The target is a bacterial protein containing a DUF1330 domain. The site considered here is a helical stretch of its surface together with nearby strand residues, and the binder is a nanobody (VHH) of 122 residues.

Target sequence: MKAYWIALYKRIDSQENLKNYGAKVTGIIKSYGGKPLVRGGKFETLEGETYPRTVIWEFPNYEQAMKCHDSKEYQDGWAIARDTTERNLQIVEGFSTE

Starting nanobody sequence: QVQLQESGGGLVQAGGSLRLSCAVSGSSFNANDMDWYRQAPGKQRELVASLGELGYTHYADSVKGRFTITRDNAKNTVYLQMNSLKPEDTAVYYCHAYYDYSSSGRPGGEYWGQGTQVTVSS

Structure prediction before any mutation:
Amino acid sequence: MKAYWIALYKRIDSQENLKNYGAKVTGIIKSYGGKPLVRGGKFETLEGETYPRTVIWEFPNYEQAMKCHDSKEYQDGWAIARDTTERNLQIVEGFSTE
Amino acid sequence: QVQLQESGGGLVQAGGSLRLSCAVSGSSFNANDMDWYRQAPGKQRELVASLGELGYTHYADSVKGRFTITRDNAKNTVYLQMNSLKPEDTAVYYCHAYYDYSSSGRPGGEYWGQGTQVTVSS
Repeated sequence: MKAYWIALYKRIDSQENLKNYGAKVTGIIKSYGGKPLVRGGKFETLEGETYPRTVIWEFPNYEQAMKCHDSKEYQDGWAIARDTTERNLQIVEGFSTE
Repeated sequence: QVQLQESGGGLVQAGGSLRLSCAVSGSSFNANDMDWYRQAPGKQRELVASLGELGYTHYADSVKGRFTITRDNAKNTVYLQMNSLKPEDTAVYYCHAYYDYSSSGRPGGEYWGQGTQVTVSS
């Protein structure tokens, strides 16, 4: 079953730090089978609080998404933006497609 | 419309070198990511090298130290230098680009080339 890495960014104090983080981790996420579905695309907030940026990665399965997140290389990259960024990050398993 | 065209594949002896090229047309070269993937017969397509914004790179363990991804913005081209080639490197190599959405209306998403065959004989 596919799994989905869903990041809702609440506060971004440094656009430069977030850009550096993204640039560093994109290849890492892809190496765990991540495919980008949404990376800061056009949005409209229809209910609730507005979040300035949404990022969604699709992974081959839940385990690969978790391994990516827990990896040293990913966490070293996240450290670039961690202290200047607030987000909700959730990994969610999808429906079976096969 | 964005188009990616690979070139530089071919037959090479083990231990040899090749440089693959991926020319980008139909839009600016300002892709957020440029990658090389490969697919051997009967296997799933796998990431070989990734070149992100700000020059960050990532390599598959199987090619680390032997392959180098670079780009030339003046030529709208990304390269994969492949050294010390092994029979296991035989595959179709695909160029891949990812573009974020643009406020100017440029379509986002990913784009794939048609692939170029690399064959490494022992």

Residues are numbered sequentially along each chain, without an antibody numbering scheme, and all substitutions are in the nanobody. Every structure is a prediction, and every outcome is computed from those structures rather than measured.

In the starting design, CDR1 residue Asp33 forms salt bridges with target Lys30 and Arg39, while Asp35 pairs with Lys30 and framework Leu47 rests against Lys30 and Ser31. CDR2 follows the target helix: Leu54 meets Lys19, Asn20 and Ala23, Tyr56 covers Ala23 and Lys24, and His58 lies over Gly27, Ile28 and Ser31, hydrogen bonding to the serine. In CDR3, Tyr98 contacts target Pro36 and Arg39, and Tyr101 reaches Gly41. This is the initial working design, and each variant is compared with the working design of the moment.

Ala31 to Ile with Tyr56 to Asp is predicted to bind worse, and the model cannot place the nanobody reliably. Ala31 has no consistent target contact, whereas Tyr56 covers target Ala23 and Lys24. Putting a charge beside the alanine's methyl group may be costly, though the two substitutions cannot be separated.

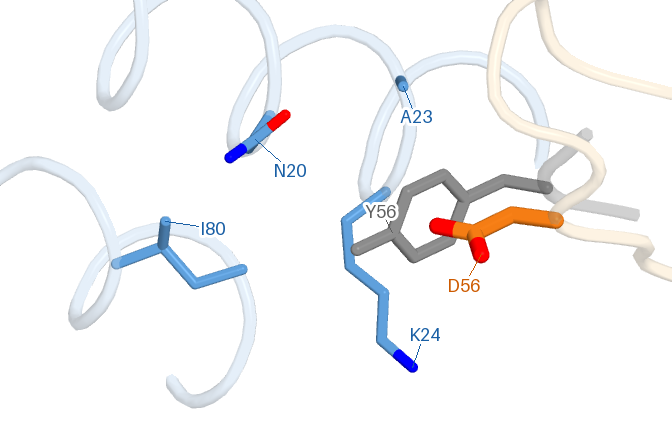
Tyr56 to Asp near target Asn20, Ala23 and Lys24, with the old side chain gray, the new one orange and target residues blue. Here and below, any dashes link polar atoms that lie close in one sampled model; the description keeps to bonds found in a majority of the models.

Ser50 to Asn, in CDR2, leaves predicted binding about the same. The serine only grazes target Gly27, and the longer asparagine settles against it. That extra contact brings no clear benefit, so the working design keeps serine.

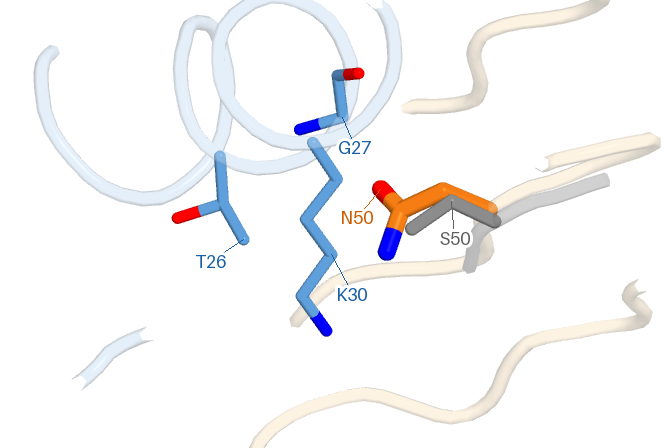
Ser50 to Asn beside target Thr26, Gly27 and Lys30.

Asp33 to Gly together with Asp100 to Arg is computed to be strongly unfavorable, with no dependable binding pose. Glycine removes the carboxylate that bridges target Lys30 and Arg39. In CDR3, Asp100 just brushes Arg39, so arginine there would bring like charges together. Both changes plausibly weaken the attraction to this basic patch.

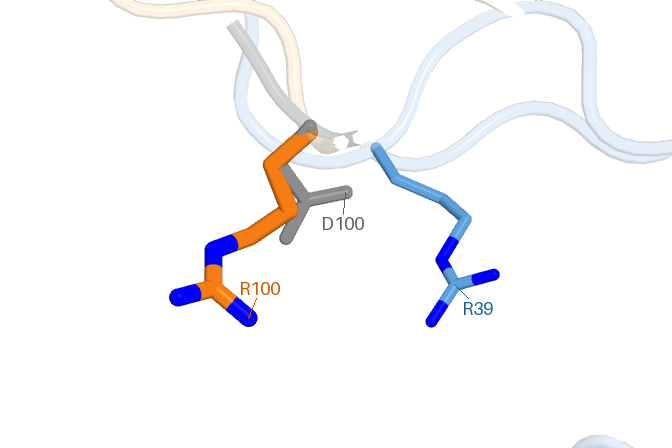
Asp100 to Arg near target Arg39, with the variant overlaid on the working design's pose.

The variant carrying Asp33 to Tyr and Tyr101 to Phe is predicted to bind much worse, and its placement is uncertain. Tyr101, which contacts target Gly41, loses only a hydroxyl. Position 33 trades the charge that pairs with target Lys30 and Arg39 for a bulky ring, which seems the likelier cause.

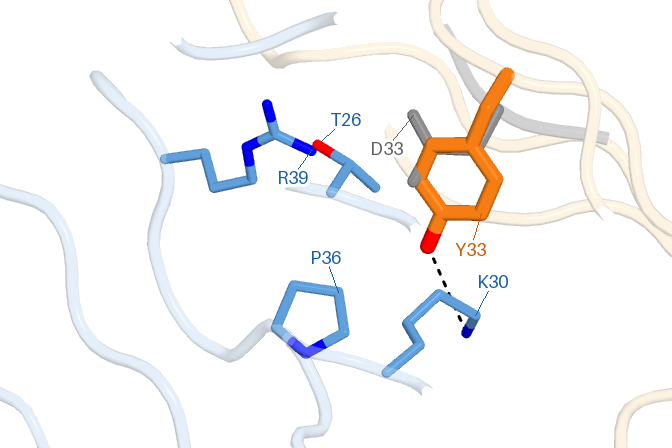
Asp33 to Tyr among target Thr26, Lys30, Pro36 and Arg39.

With Asp33 to Leu and Asp100 to Val, predicted binding is much worse and no trustworthy complex emerges. Leucine is close to aspartate in shape but cannot form salt bridges with target Lys30 and Arg39, and valine removes a second acid near Arg39. This suggests that filling the space is not enough.

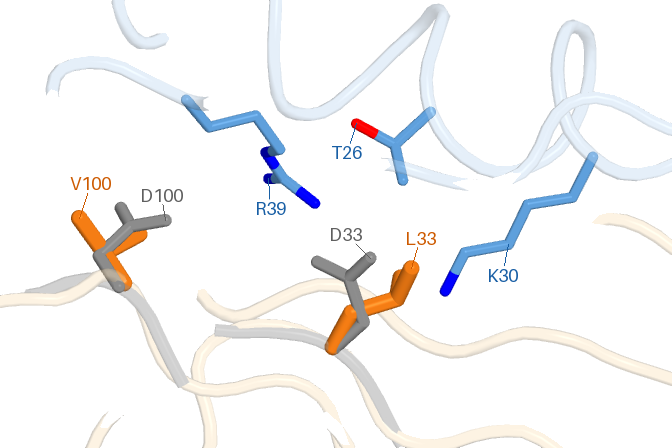
Asp33 to Leu and Asp100 to Val near target Thr26, Lys30 and Arg39, overlaid on the working design's pose.

Asp33 to Glu combined with Tyr98 to Trp is predicted to bind better. Glutamate preserves the salt bridges to target Lys30 and Arg39, and its longer chain also reaches Thr26. Tryptophan meets the same target residues as the tyrosine, Pro36 and Arg39, with a broader ring. Either could account for the gain, and both enter the working design.

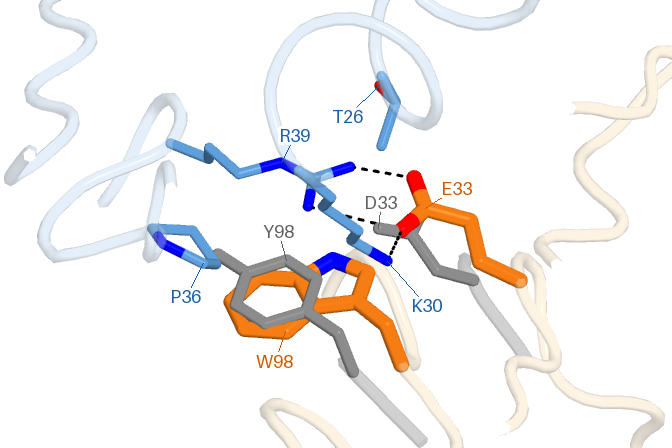
Asp33 to Glu and Tyr98 to Trp with target Thr26, Lys30, Pro36 and Arg39.

Asn32 to Ser, Ser50 to His and Tyr56 to Val are together computed to be strongly favorable. Where Ser50 hardly reaches target Gly27, histidine lies across Thr26, Gly27 and Lys30. Valine retains the contact with target Ala23 but gives up Lys24, and His58 rests less closely on Ser31 while keeping its hydrogen bond. CDR1 position 32 makes no lasting contact in either form. The histidine's wider coverage is an appealing explanation, but its effect is not isolated. All three substitutions are carried forward.

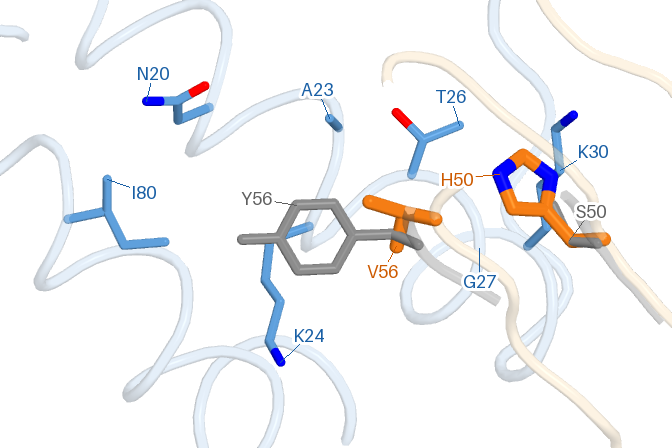
Tyr56 to Val and Ser50 to His along target Ala23, Lys24, Thr26, Gly27 and Lys30.

Asp35 to Glu is predicted to bind worse. The salt bridge to target Lys30 survives, but His50 loses its contact with that lysine, His58 its hydrogen bond to target Ser31, and Trp98 its contact with Arg39. Glu33 gains contact with target Thr26 and Asp100 pairs with Arg39, evidently without making up the difference. The extra methylene may shift an interface that fits around the shorter acid.

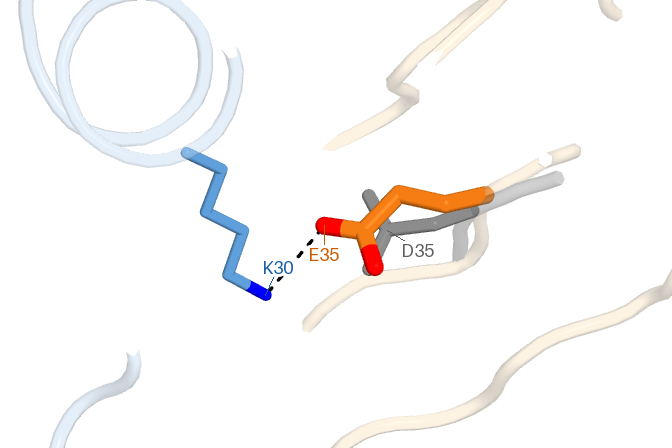
Asp35 to Glu next to target Lys30.

On its own, Glu33 to Ile is computed to be strongly unfavorable. Isoleucine touches target Thr26 but forfeits the salt bridges to Lys30 and Arg39. Glu53 in CDR2 picks up Arg39, while His58 loses its hydrogen bond to target Ser31. This single substitution is the clearest evidence that position 33 needs an acid.

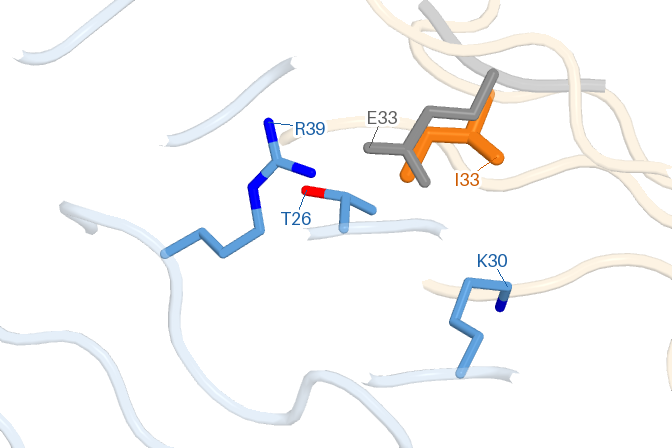
Glu33 to Ile near target Thr26, Lys30 and Arg39.

Changing Leu54 to Trp gives worse predicted binding. Leucine contacts target Lys19, Asn20 and Ala23, whereas tryptophan keeps Lys19 and Ala23 but misses Asn20. The large, rigid ring may follow this part of the helix less well.

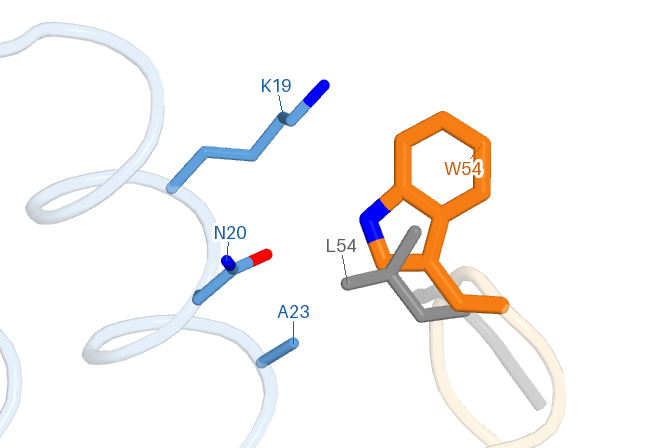
Leu54 to Trp against target Lys19, Asn20 and Ala23.

Glu33 to Gln plus His50 to Arg is predicted to bind much worse, leaving the nanobody without a well-defined position. Glutamine has the length of glutamate but lacks the charge that pairs with target Lys30 and Arg39. Arginine replaces the ring lying over target Thr26, Gly27 and Lys30 with a positive group. Both could disturb the charge balance around that lysine.

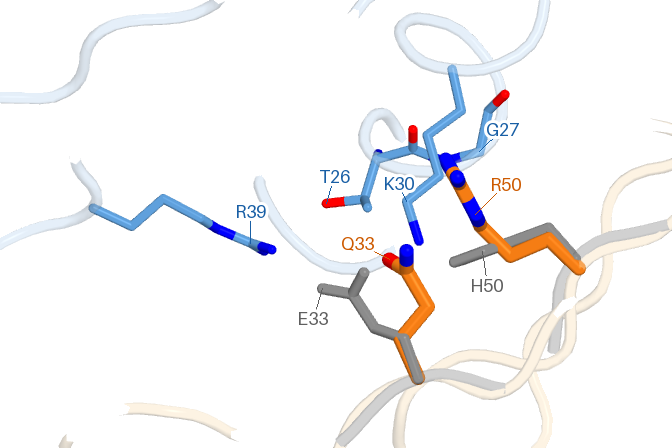
Glu33 to Gln and His50 to Arg near target Thr26, Gly27, Lys30 and Arg39, overlaid on the working design's pose.

The combination of Glu53 to Ala, His58 to Asn and Asp100 to Ile is computed to be unfavorable. Ala53 sits against target Ala23, which the glutamate only skims, and position 100 remains marginal to Arg39. Asn58 keeps target Gly27 but loses both Ile28 and the hydrogen bond to Ser31. That is the most visible loss, although removing two acids may also matter.

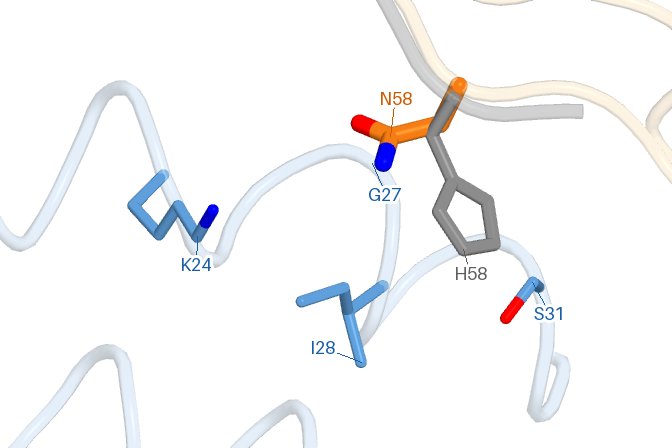
His58 to Asn beside target Lys24, Gly27, Ile28 and Ser31.

For Asp35 to Tyr, predicted binding is much worse, and the model finds no convincing arrangement. The aspartate both lies against target Lys30 and pairs with its charge. Tyrosine removes that salt bridge and probably crowds a spot where even glutamate is unfavorable.

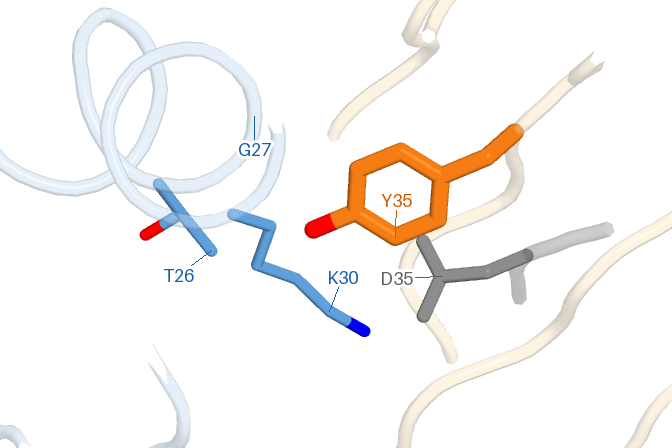
Asp35 to Tyr near target Thr26, Gly27 and Lys30.

Gly109 to Arg, in CDR3, is predicted to bind better. Neither residue contacts the target consistently, and the only other change is that Trp98 loses touch with target Pro36. The contacts do not explain the gain, though an effect on loop shape is possible. Arg109 joins the working design.

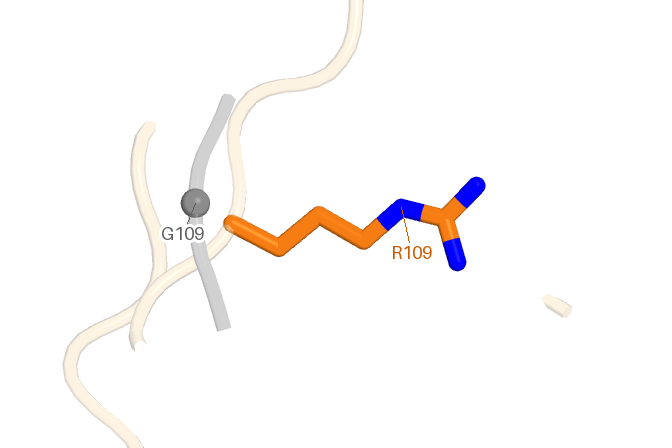
Gly109 to Arg, with no target residue close enough to be drawn.

Asp35 to Thr, Val56 to Pro and His58 to Asp make a variant that is computed to be strongly unfavorable and cannot be docked with any certainty. It alters the partners of target Lys30, of Ala23, and of Gly27, Ile28 and Ser31 all at once. A lost salt bridge, a constrained backbone and a missing ring could each contribute.

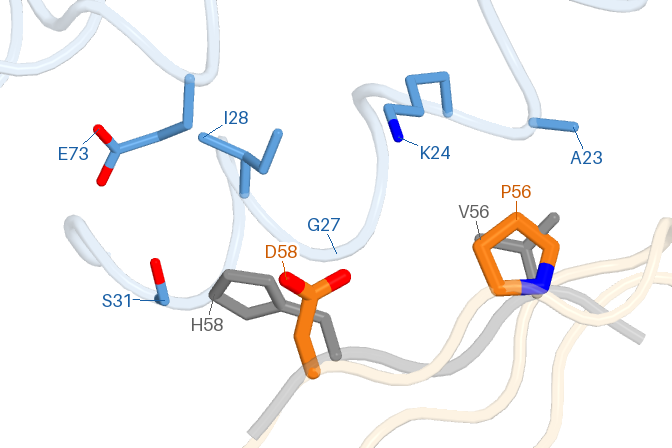
His58 to Asp and Val56 to Pro near target Ala23, Gly27, Ile28 and Ser31.

His50 to Arg with Leu54 to Ile is predicted to bind much worse, and the pose is unresolved. Leu54, which contacts target Asn20 and Ala23, receives a fairly conservative replacement. Arginine at position 50 now accompanies a large loss even with Glu33 intact, which suggests crowding at target Thr26 and Gly27 or repulsion from Lys30.

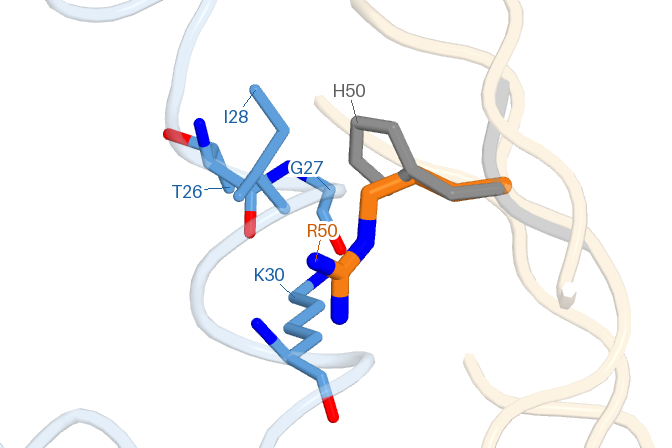
His50 to Arg near target Thr26, Gly27, Ile28 and Lys30, overlaid on the working design's pose.

Together, Asp35 to Glu, His50 to Gln and Glu110 to Asp are computed to be strongly unfavorable. Glu35 still pairs with target Lys30. Gln50 touches Thr26 and hydrogen bonds to the Gly27 backbone, but does not cover Lys30. In CDR3, Asp110 loses the faint contact with target Lys35. His58 also loses its hydrogen bond to target Ser31, as it does with Glu35 alone, so the longer acid probably explains part of the decline.

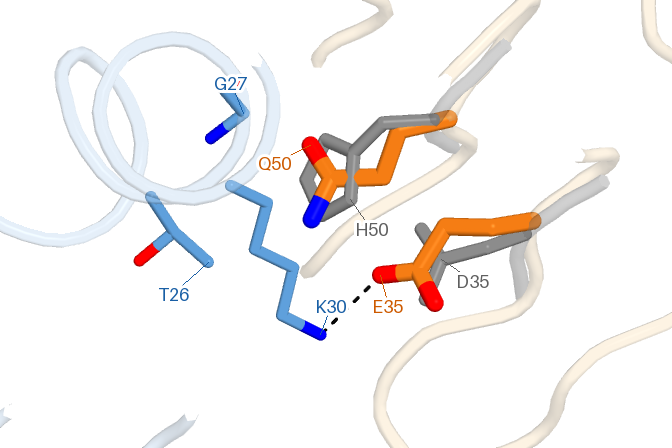
His50 to Gln and Asp35 to Glu around target Thr26, Gly27 and Lys30.

A variant with Glu33 to Met, Leu54 to Asn and His58 to Phe is predicted to bind much worse. Methionine touches target Thr26 but gives up both salt bridges, and Asn54 leaves Ala23, only skimming Lys19 and Asn20. Phe58 covers target Gly27, Ile28 and Ser31 without a hydrogen bond, and Trp98 loses Arg39. New salt bridges from Glu53 to target Arg39 and from Glu110 to Lys35 do not compensate, which suggests that the placement of an acid matters as well as its charge.

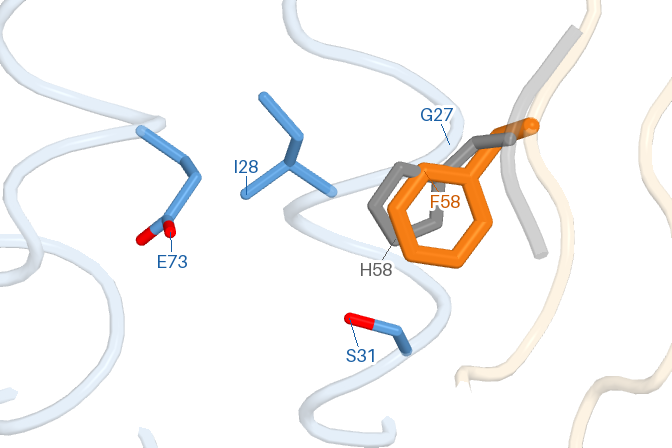
His58 to Phe beside target Gly27, Ile28, Ser31 and Glu73.

Glu110 to Tyr is computed to be unfavorable. Both side chains only just reach target Lys35, so the contacts say little about why. Weaker long-range attraction to the lysine is one possibility.

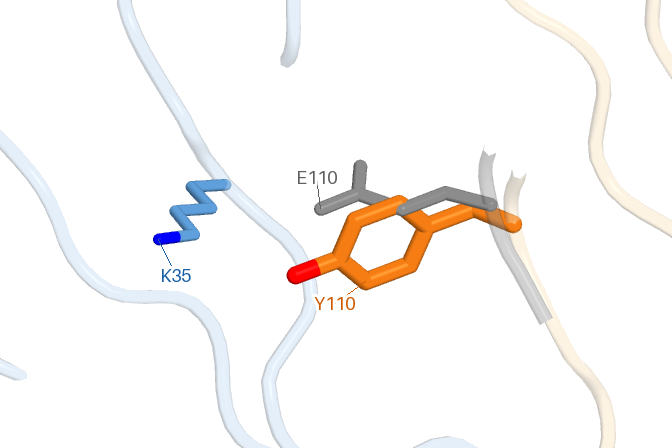
Glu110 to Tyr near target Lys35.

The best design overall carries Asn32 to Ser, Asp33 to Glu, Ser50 to His, Tyr56 to Val, Tyr98 to Trp and Gly109 to Arg. It is predicted to bind much better than the starting design, and its interface is modelled with confidence.

Final nanobody sequence: QVQLQESGGGLVQAGGSLRLSCAVSGSSFNASEMDWYRQAPGKQRELVAHLGELGVTHYADSVKGRFTITRDNAKNTVYLQMNSLKPEDTAVYYCHAWYDYSSSGRPGREYWGQGTQVTVSS

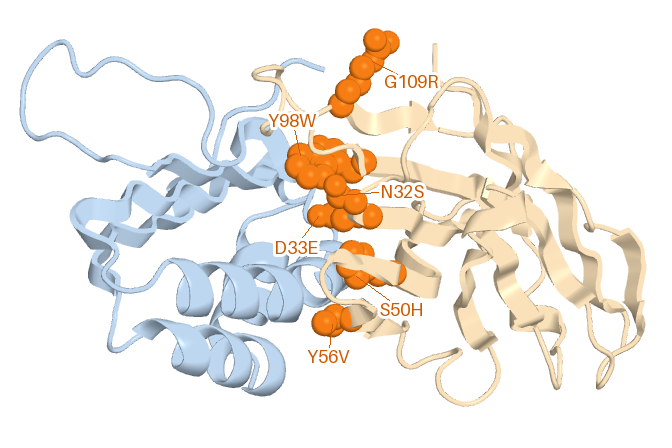
The final complex, with the target pale blue, the nanobody pale orange and side chains that differ from the start shown as orange spheres.

Above all, the predictions favor acids facing target Lys30 and Arg39. Nanobody position 33 needs a carboxylate that reaches both, with glutamate in the best design, and position 35 does best with the shorter aspartate. Along the target helix, the favored arrangement has His50 over Thr26, Gly27 and Lys30, and His58 over Gly27 and Ile28 with a hydrogen bond to Ser31. Modest aliphatic side chains, Leu54 and Val56, cover target Ala23, while Leu47 rests on Lys30 and Ser31 and Trp98 lies against Arg39. Support for Glu33 over aspartate, and for His50, Val56 and Trp98, comes from combined substitutions. Away from the contacts, arginine is favored at position 109 for reasons that remain unclear.

The predictions argue against uncharged residues at position 33, larger side chains at 35, tryptophan at 54 and tyrosine at 110. With less certainty, they also disfavor arginine at 50 and replacements for His58 that lose the hydrogen bond to target Ser31.